Client: A loop tyrosine flanked by two threonines marks the site on my target, the tRNA threonylcarbamoyladenosine biosynthesis protein TsaE from Enterococcaceae.

The target sequence is: MIQINGLQEMEQLGMLLGQTAQGGNVLILSGDLGAGKTTLSKSIAKGLGIQQMIKSPTYTLIREYDEGRLPFYHMDVYRIDGDVEGMGLEEYFEGDGLCVVEWGELLTELPEDYLHLTIHKVADEEDKREMAFKAHGKLATDWLAKVKAVGKFHE

My starting minibinder, 64 residues long, is: EILHIDGRTVPFEVYRRGGRTFVRARYIYRGREAKFLFLADPNIERSIRRAADENREILDEEAQ

Predicted starting complex, target first:
């Protein structure tokens, strides 16, 4: 569990995730409304060199960006309650870019290789978050190791 | 298929799976391309227009 104190540290984590990601990485983002999933996603995009502002889509399931270091696929599966069967999402997960899936814990079928990040709010400390990482598979394990090797975060 | 939104062409494809309608659309605004895949409501044109409007608003905010 990694502690994040304030917006600047949240953005630093997102930047690091984007800078260390490799093609085929999938990030599953969990956390309650207002936990910071979209803020982190924007910072990840910035770490890839994408300058365009990224919002959590109201009706958009996937938004694709190709102006950065990797193809970037920003996804929000809340509106479909994670039911993505038959939609071809496996081509994104198995492709050469970075997938970030907000509410991705809702997916009915998770990819075999993914990094799961849960953002926990801390009671009575509005700017503090606790980040729980769990790596599934070789690509995610390598990604998390790079983040920990470069980052200076408090456990 | 093609829609015309604010004088611009928006190519799109419709996919129907399991009683749901999905749309993949391409929108170019100020020389930037946005590609959307979204769950459409019964009014596909309105759904595409809303997604394009969201993208346009993002790009306009960056220009300010």
């Amino acid at each position: 569990m990694i502690q994040i104190n304030g917006l600047q540290e949240m953005e630093q984590l997102g930047m690091l995730l984007g800078q260390t990601a490799q093609g085929g990485n999938v990030l599953i983002l969990s956390g309650d409304l207002g936990a910071g999933k979209t803020t982190l996603s924007k910072s990840i995009a910035k770490g890839l060199g994408i300058q365009q502002m990224i919002k959590s889509p109201t009706y958009t399931l996937i938004r694709e960006y190709d102006e950065g270091r990797l193809p970037f696929y920003h996804m929000d599966v809340y509106r479909i309650d994670g039911d993505v069967e038959g939609m071809g999402l496996e081509e994104y997960f198995e492709g050469d870019g970075l997938c970030v899936v907000e509410w991705g814990e809702l997916l009915t079928e998770l990819p075999e290789d993914y990094l799961h990040l849960t953002i926990h709010k801390v009671a009575d400390e509005e700017d503090k978050r606790e980040m729980a990482f769990k790596a599934h598979g070789k690509l995610a394990t390598d990604w998390l190791a790079k983040v920990k090797a470069v980052g200076k975060f408090h456990e | 298929e093609i829609l015309h939104i604010d004088g611009r062409t928006v190519p799109f494809e419709v996919y129907r799976r399991g009683g749901r309608t999905f749309v993949r659309a391409r929108y170019i605004y100020r020389g930037r391309e946005a590609k959307f895949l979204f769950l459409a409501d019964p009014n596909i044109e309105r759904s595409i227009r809303r997604a394009a409007d969201e993208n346009r608003e993002i790009l306009d905010e960056e220009a300010q």

Consultant: Every structure here is generated by a model, and the effects on binding are computed from those structures, not measured. We compare each variant with the template, meaning the best design so far.

Client: Which direction does binding move with Ile58 to Val, in the binder's helix?

Consultant: The starting design has no reliable placement on the target, so Ile58 has no contacts I can assign. Predicted binding stays about flat. With valine, one carbon smaller, the placement is still uncertain, and the template stays.

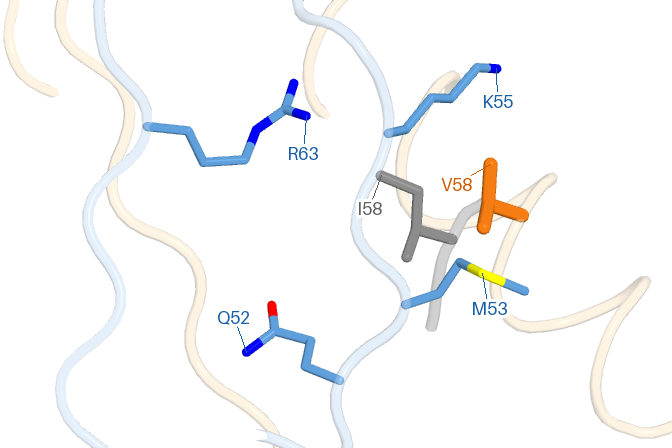
Ile58 to Val, with the old side chain gray, the new one orange, and target Gln52, Met53, Lys55 and Arg63 blue. Dashes in these pictures mark polar contacts in a single prediction; the description keeps to bonds found in a majority of the models.

Client: Would you classify Lys35 to Ile, in the binder's fourth strand, as affinity-enhancing, affinity-reducing or neutral?

Consultant: The lysine's partners are likewise unknown. The prediction is neutral. Trading a charge for a branched hydrophobic group leaves the docking unresolved, so we keep lysine.

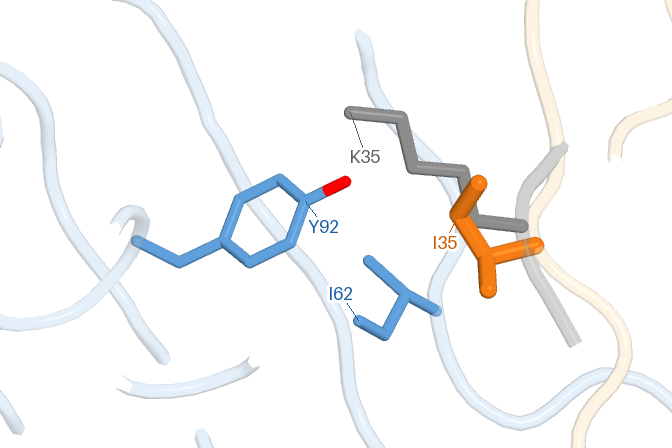
Lys35 to Ile, with the old binder laid onto the new pose, beside target Ile62 and Tyr92.

Client: Does Phe36 to Leu, next along that strand, improve binding?

Consultant: I can't say what the ring touches. No, the prediction is roughly neutral. The smaller leucine brings no trustworthy docking either, and isn't carried forward.

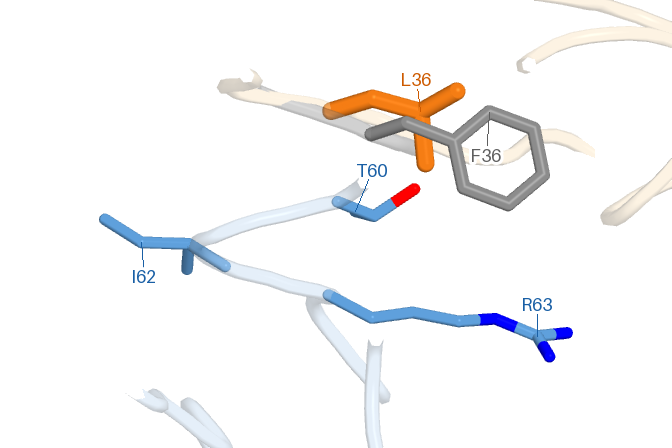
Phe36 to Leu, with target Thr60, Ile62 and Arg63.

Client: I'm thinking about Glu57 to Arg in the binder's helix. Worth it?

Consultant: Glu57 also has no assignable partner. Not for binding; little change is expected. The complex is still uncertain after the charge reversal, so the starting design remains the template.

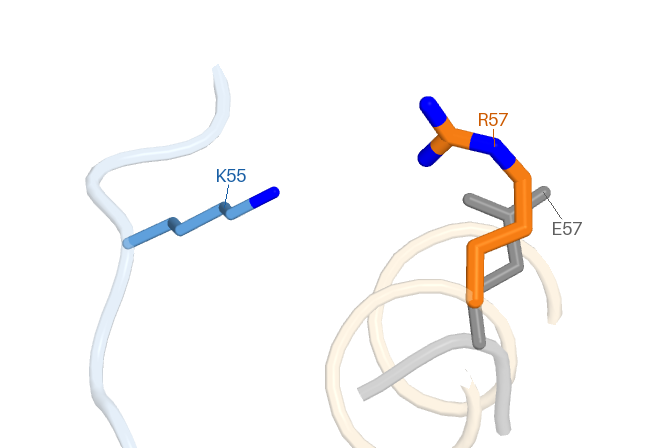
Glu57 to Arg, with target Lys55.

Client: Is Tyr15 to Arg, in the binder's second strand, something I'd regret ordering?

Consultant: The tyrosine's contacts are undefined. No, predicted binding improves. Arg15 forms a salt bridge with target Glu91 and a hydrogen bond to the backbone of target Met87. Its long, positive side chain can serve both an acid and a backbone carbonyl, which probably helps fix the binder in place. This variant becomes the template.

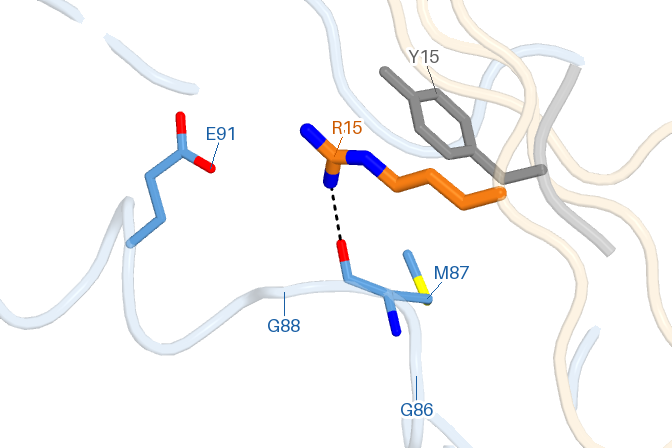
Tyr15 to Arg, with target Gly86, Met87, Gly88 and Glu91.

Client: Which way does binding move with Arg8 to Ala, in the same strand?

Consultant: Arg8 has no lasting contact with the target. Predicted binding moves sharply upward. Alanine has none either, but in the binder's helix Ile58 now rests against target Pro57, while Glu54 gives up a hydrogen bond to target Thr58. The benefit seems indirect, perhaps through how the binder folds or sits. Ala8 joins Arg15 in the template.

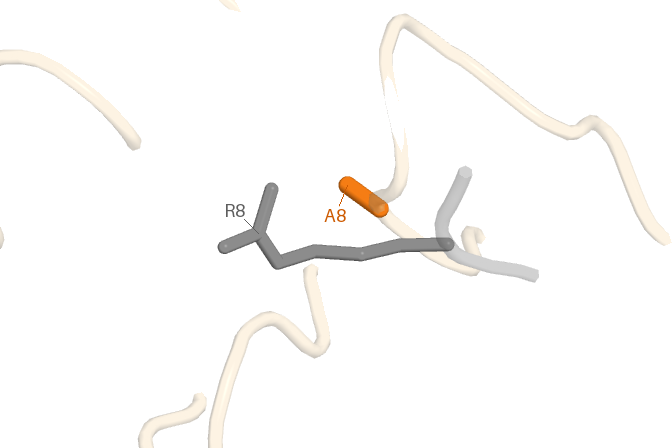
Arg8 to Ala, with no target residue near enough to draw.

Client: How would you classify Glu1 to Met, at the start of the binder?

Consultant: Glu1 has no regular partner on the target. The variant is predicted to be strongly affinity-reducing. Methionine finds no partner, and binder Ile58 loses its packing against target Pro57. That may contribute, though the link to the first position is unclear. We keep glutamate.

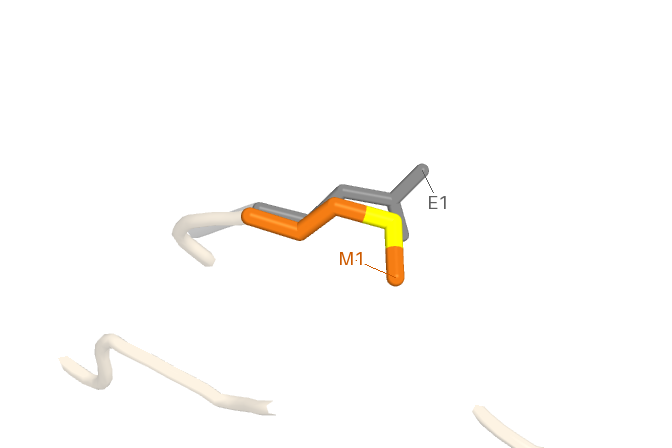
Glu1 to Met, with no target residue in range.

Client: Does His4 to Asn, in the binder's first strand, improve binding?

Consultant: His4 doesn't consistently touch the target. No, computed binding is much worse. Asparagine doesn't engage it either, so the contacts offer no explanation. Histidine stays.

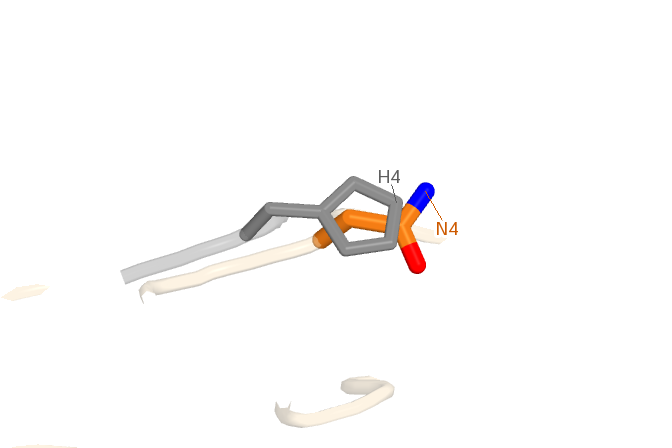
His4 to Asn, with no target residue close enough to show.

Client: Is Glu54 to Asp, in the binder's helix, worth trying?

Consultant: Glu54 lies against target Pro57, Thr58 and Tyr59, the tyrosine you mention. It hydrogen-bonds to the backbone of Thr58, Tyr59 and Thr60, and to the Thr60 side chain. Probably not; binding is predicted to fall steeply. Asp54 only grazes that loop. Binder Glu57 picks up a salt bridge to target Lys55, but binder Glu61 loses its own, and binder Ile58 leaves target Pro57. Aspartate keeps the charge but is one carbon shorter, so reach is the likely problem. We retain Glu54.

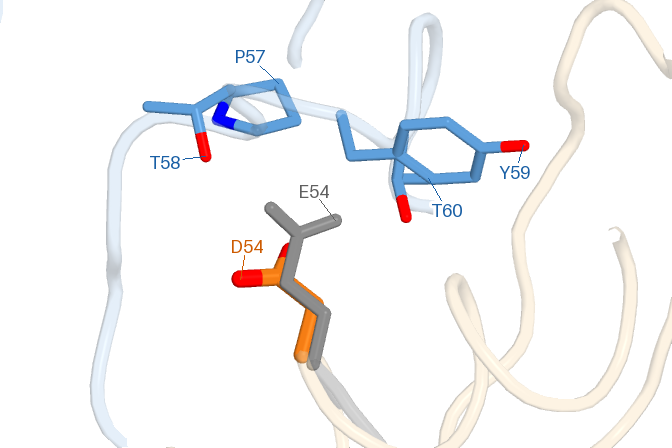
Glu54 to Asp, with target Pro57, Thr58, Tyr59 and Thr60.

Client: Would I regret ordering Glu33 to Asn, in the binder's fourth strand?

Consultant: Glu33 just brushes target Gln52. Probably; predicted binding gets far worse. Asparagine brushes the same residue, so the contacts don't account for the drop. The template is unchanged.

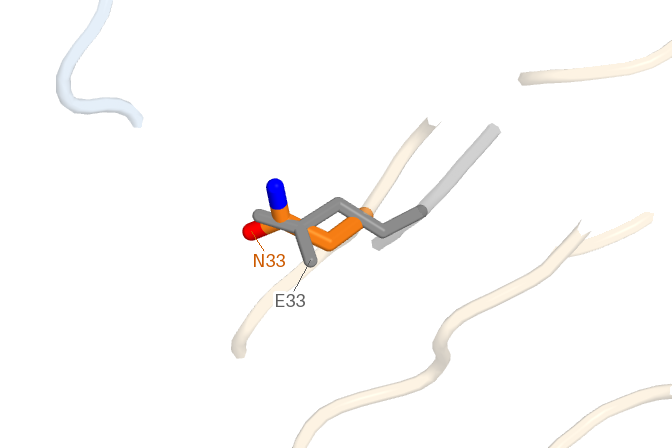
Glu33 to Asn, with no target residue near enough to appear.

Client: Which direction does binding take with Glu61 to Trp, late in the binder's helix?

Consultant: Glu61 leans on target Met53 and forms a salt bridge with target Lys55. The prediction is sharply downward. Tryptophan still meets Met53 but cannot pair with the lysine's charge. Binder Ile58 and Glu62 also lose their packing against target Pro57 and Met53, respectively, suggesting that the bulky ring unsettles its neighbours. Glu61 stays.

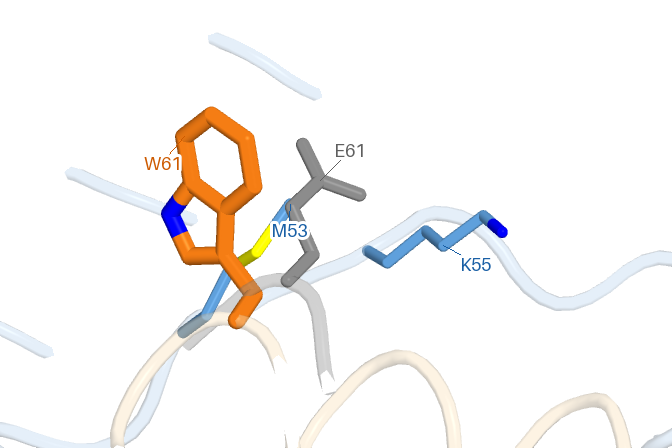
Glu61 to Trp, with target Met53 and Lys55.

Client: Is Tyr27 to Met, in the binder's third strand, enhancing, reducing or neutral?

Consultant: Tyr27 makes no persistent target contact. The substitution is predicted to be affinity-enhancing. Met27 makes none either, so the interface contacts don't explain the gain; a flexible side chain might fit the binder's own fold better. Met27 enters the template.

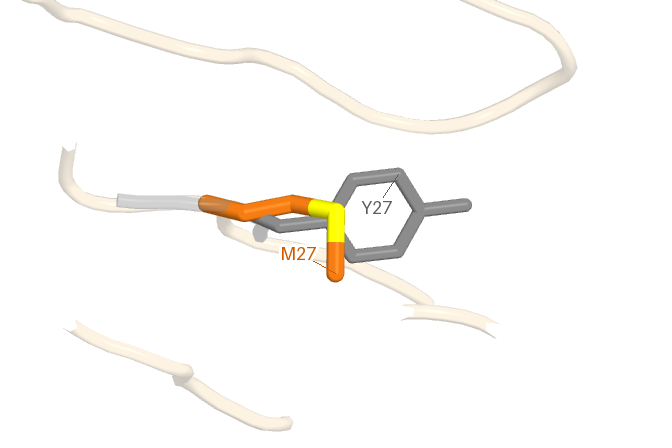
Tyr27 to Met, with no target residue within drawing distance.

Client: Does Phe38 to Ala, in the binder's fourth strand, improve binding?

Consultant: Phe38 lightly touches target Tyr59, Thr60 and Leu61. No, modelled binding is far weaker. Alanine still skims Tyr59 and Leu61, but binder Arg20, Phe22 and Ile58 lose their packing against target Glu85, Gly86 and Pro57, respectively. The ring may support the shape of the whole binding face, and we keep it.

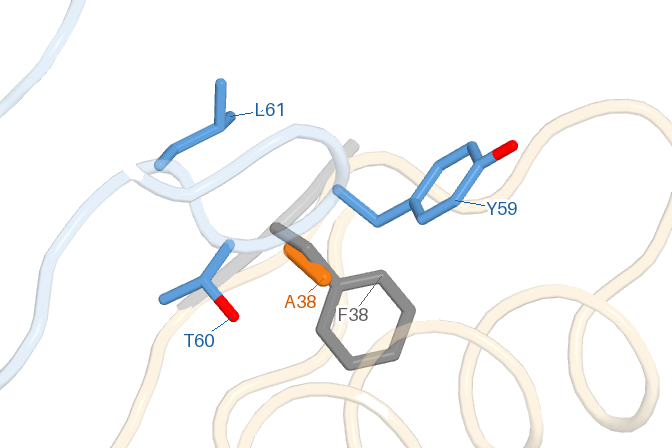
Phe38 to Ala, with target Tyr59, Thr60 and Leu61.

Client: I'm considering Arg20 to Lys in the binder's third strand. Worth it?

Consultant: Arg20 lies along target Asp83 and Glu85, hydrogen-bonds to their backbones and forms a salt bridge with Asp83. Not for binding; no real change is expected. Lysine preserves only the salt bridge, which suggests that positive charge does most of the work here. The template keeps arginine.

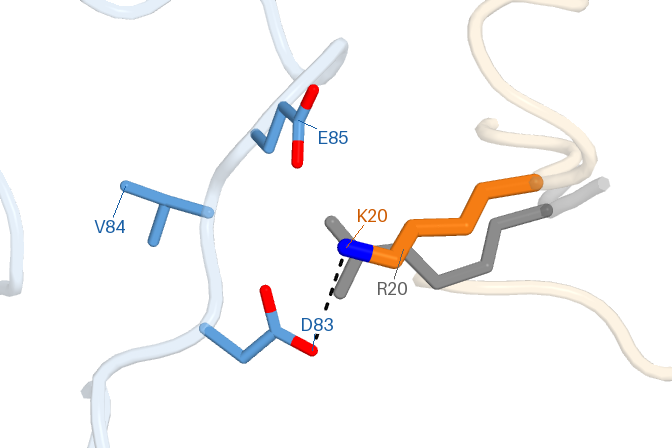
Arg20 to Lys, with target Asp83, Val84 and Glu85.

Client: Is Glu62 to Arg, near the end of the binder's helix, an order I'd regret?

Consultant: Glu62 sits against target Gln52 and Met53 and hydrogen-bonds to the Met53 backbone. Probably; predicted binding gets much worse. Arginine has no stable hold on the target. Binder Glu54 regains a hydrogen bond to target Thr58, but binder Arg20 and Ile58 lose their packing against target Glu85 and Pro57. Glutamate probably accepts a hydrogen bond from the backbone amide, which arginine's side chain cannot do. Glu62 stays.

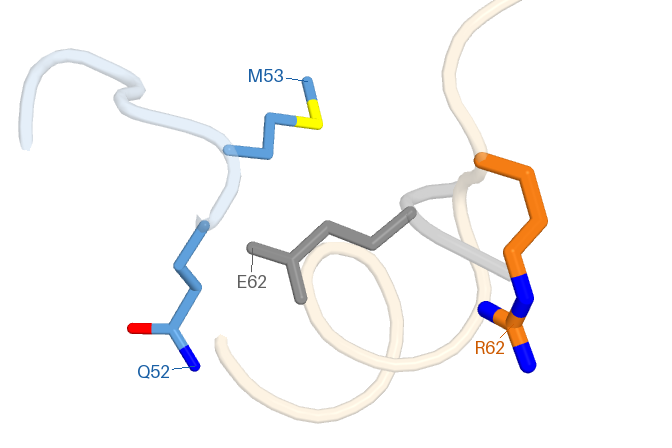
Glu62 to Arg, with target Gln52 and Met53.

Client: Which direction does binding move with Arg15 to Gln in the binder?

Consultant: Arg15 holds target Glu91 and the backbone of target Met87. Predicted binding moves steeply downward. Glutamine keeps neither contact, and binder Phe22 and Ile58 come away from target Leu61 and Pro57, although binder Glu54 adds a hydrogen bond to target Thr58. Both tyrosine and glutamine fare worse than arginine, so this position likely needs positive charge as well as reach. We keep Arg15.

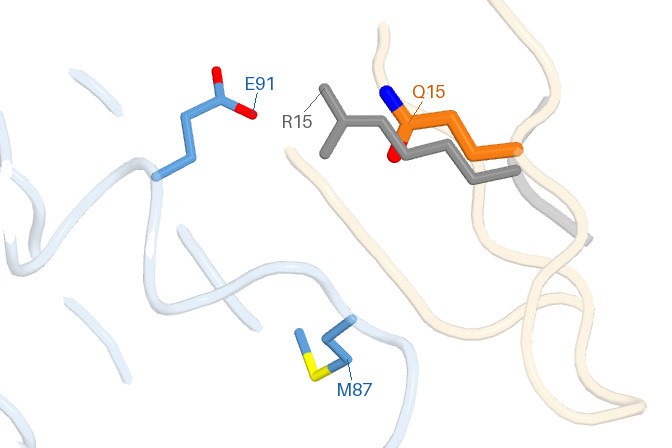
Arg15 to Gln, with target Met87 and Glu91.

Client: Which design ranks best overall?

Consultant: The one carrying Arg8 to Ala, Tyr15 to Arg and Tyr27 to Met. Its predicted binding is far better than the start's, and its interface is modelled with confidence.

Its sequence is: EILHIDGATVPFEVRRRGGRTFVRARMIYRGREAKFLFLADPNIERSIRRAADENREILDEEAQ

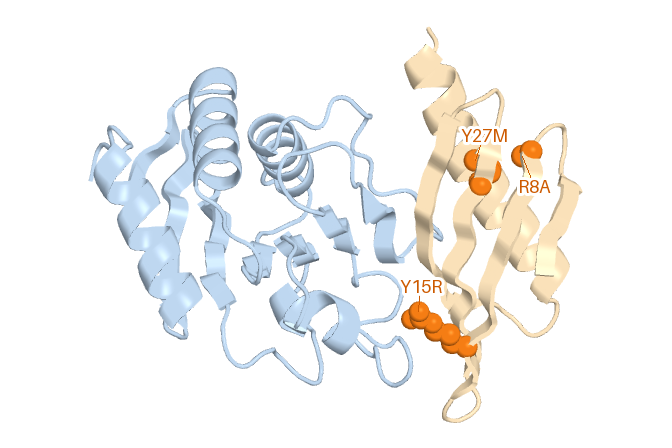
The final complex, with the target pale blue, the binder pale orange, and the substituted side chains Ala8, Arg15 and Met27 as orange spheres.

Client: So what does this target want from a binder?

Consultant: The predictions favor long, positive side chains facing the target's acids. Binder Arg15 pairs with Glu91, and either arginine or lysine at position 20 pairs with Asp83. Binder Arg24, which no variant tests, bridges to target Glu64 and Glu91.

Along the sheet, binder Lys35 makes a backbone hydrogen bond with target Glu64, and binder Leu37 pairs similarly with target Leu61 and Ile62. Binder Phe22 covers target Leu61, Gly86 and Met87.

On the binder's helix, they favor glutamates: Glu54 for the target's Thr58 to Thr60 loop, Glu61 for its Lys55, and Glu62 for its Met53 backbone. Binder Ile58 rests on target Pro57, a contact that many poorer variants lose. The neutral results at binder positions 35, 36, 57 and 58 come from uncertain complexes, so they say little about tolerance in this design.

The predictions argue against shortening binder Glu54, neutralizing Arg15, putting tryptophan at 61, reversing the charge at 62 or removing the Phe38 ring. They also favor keeping Glu1, His4 and Glu33 alongside Ala8 and Met27, so a position with little target contact is not necessarily free to change.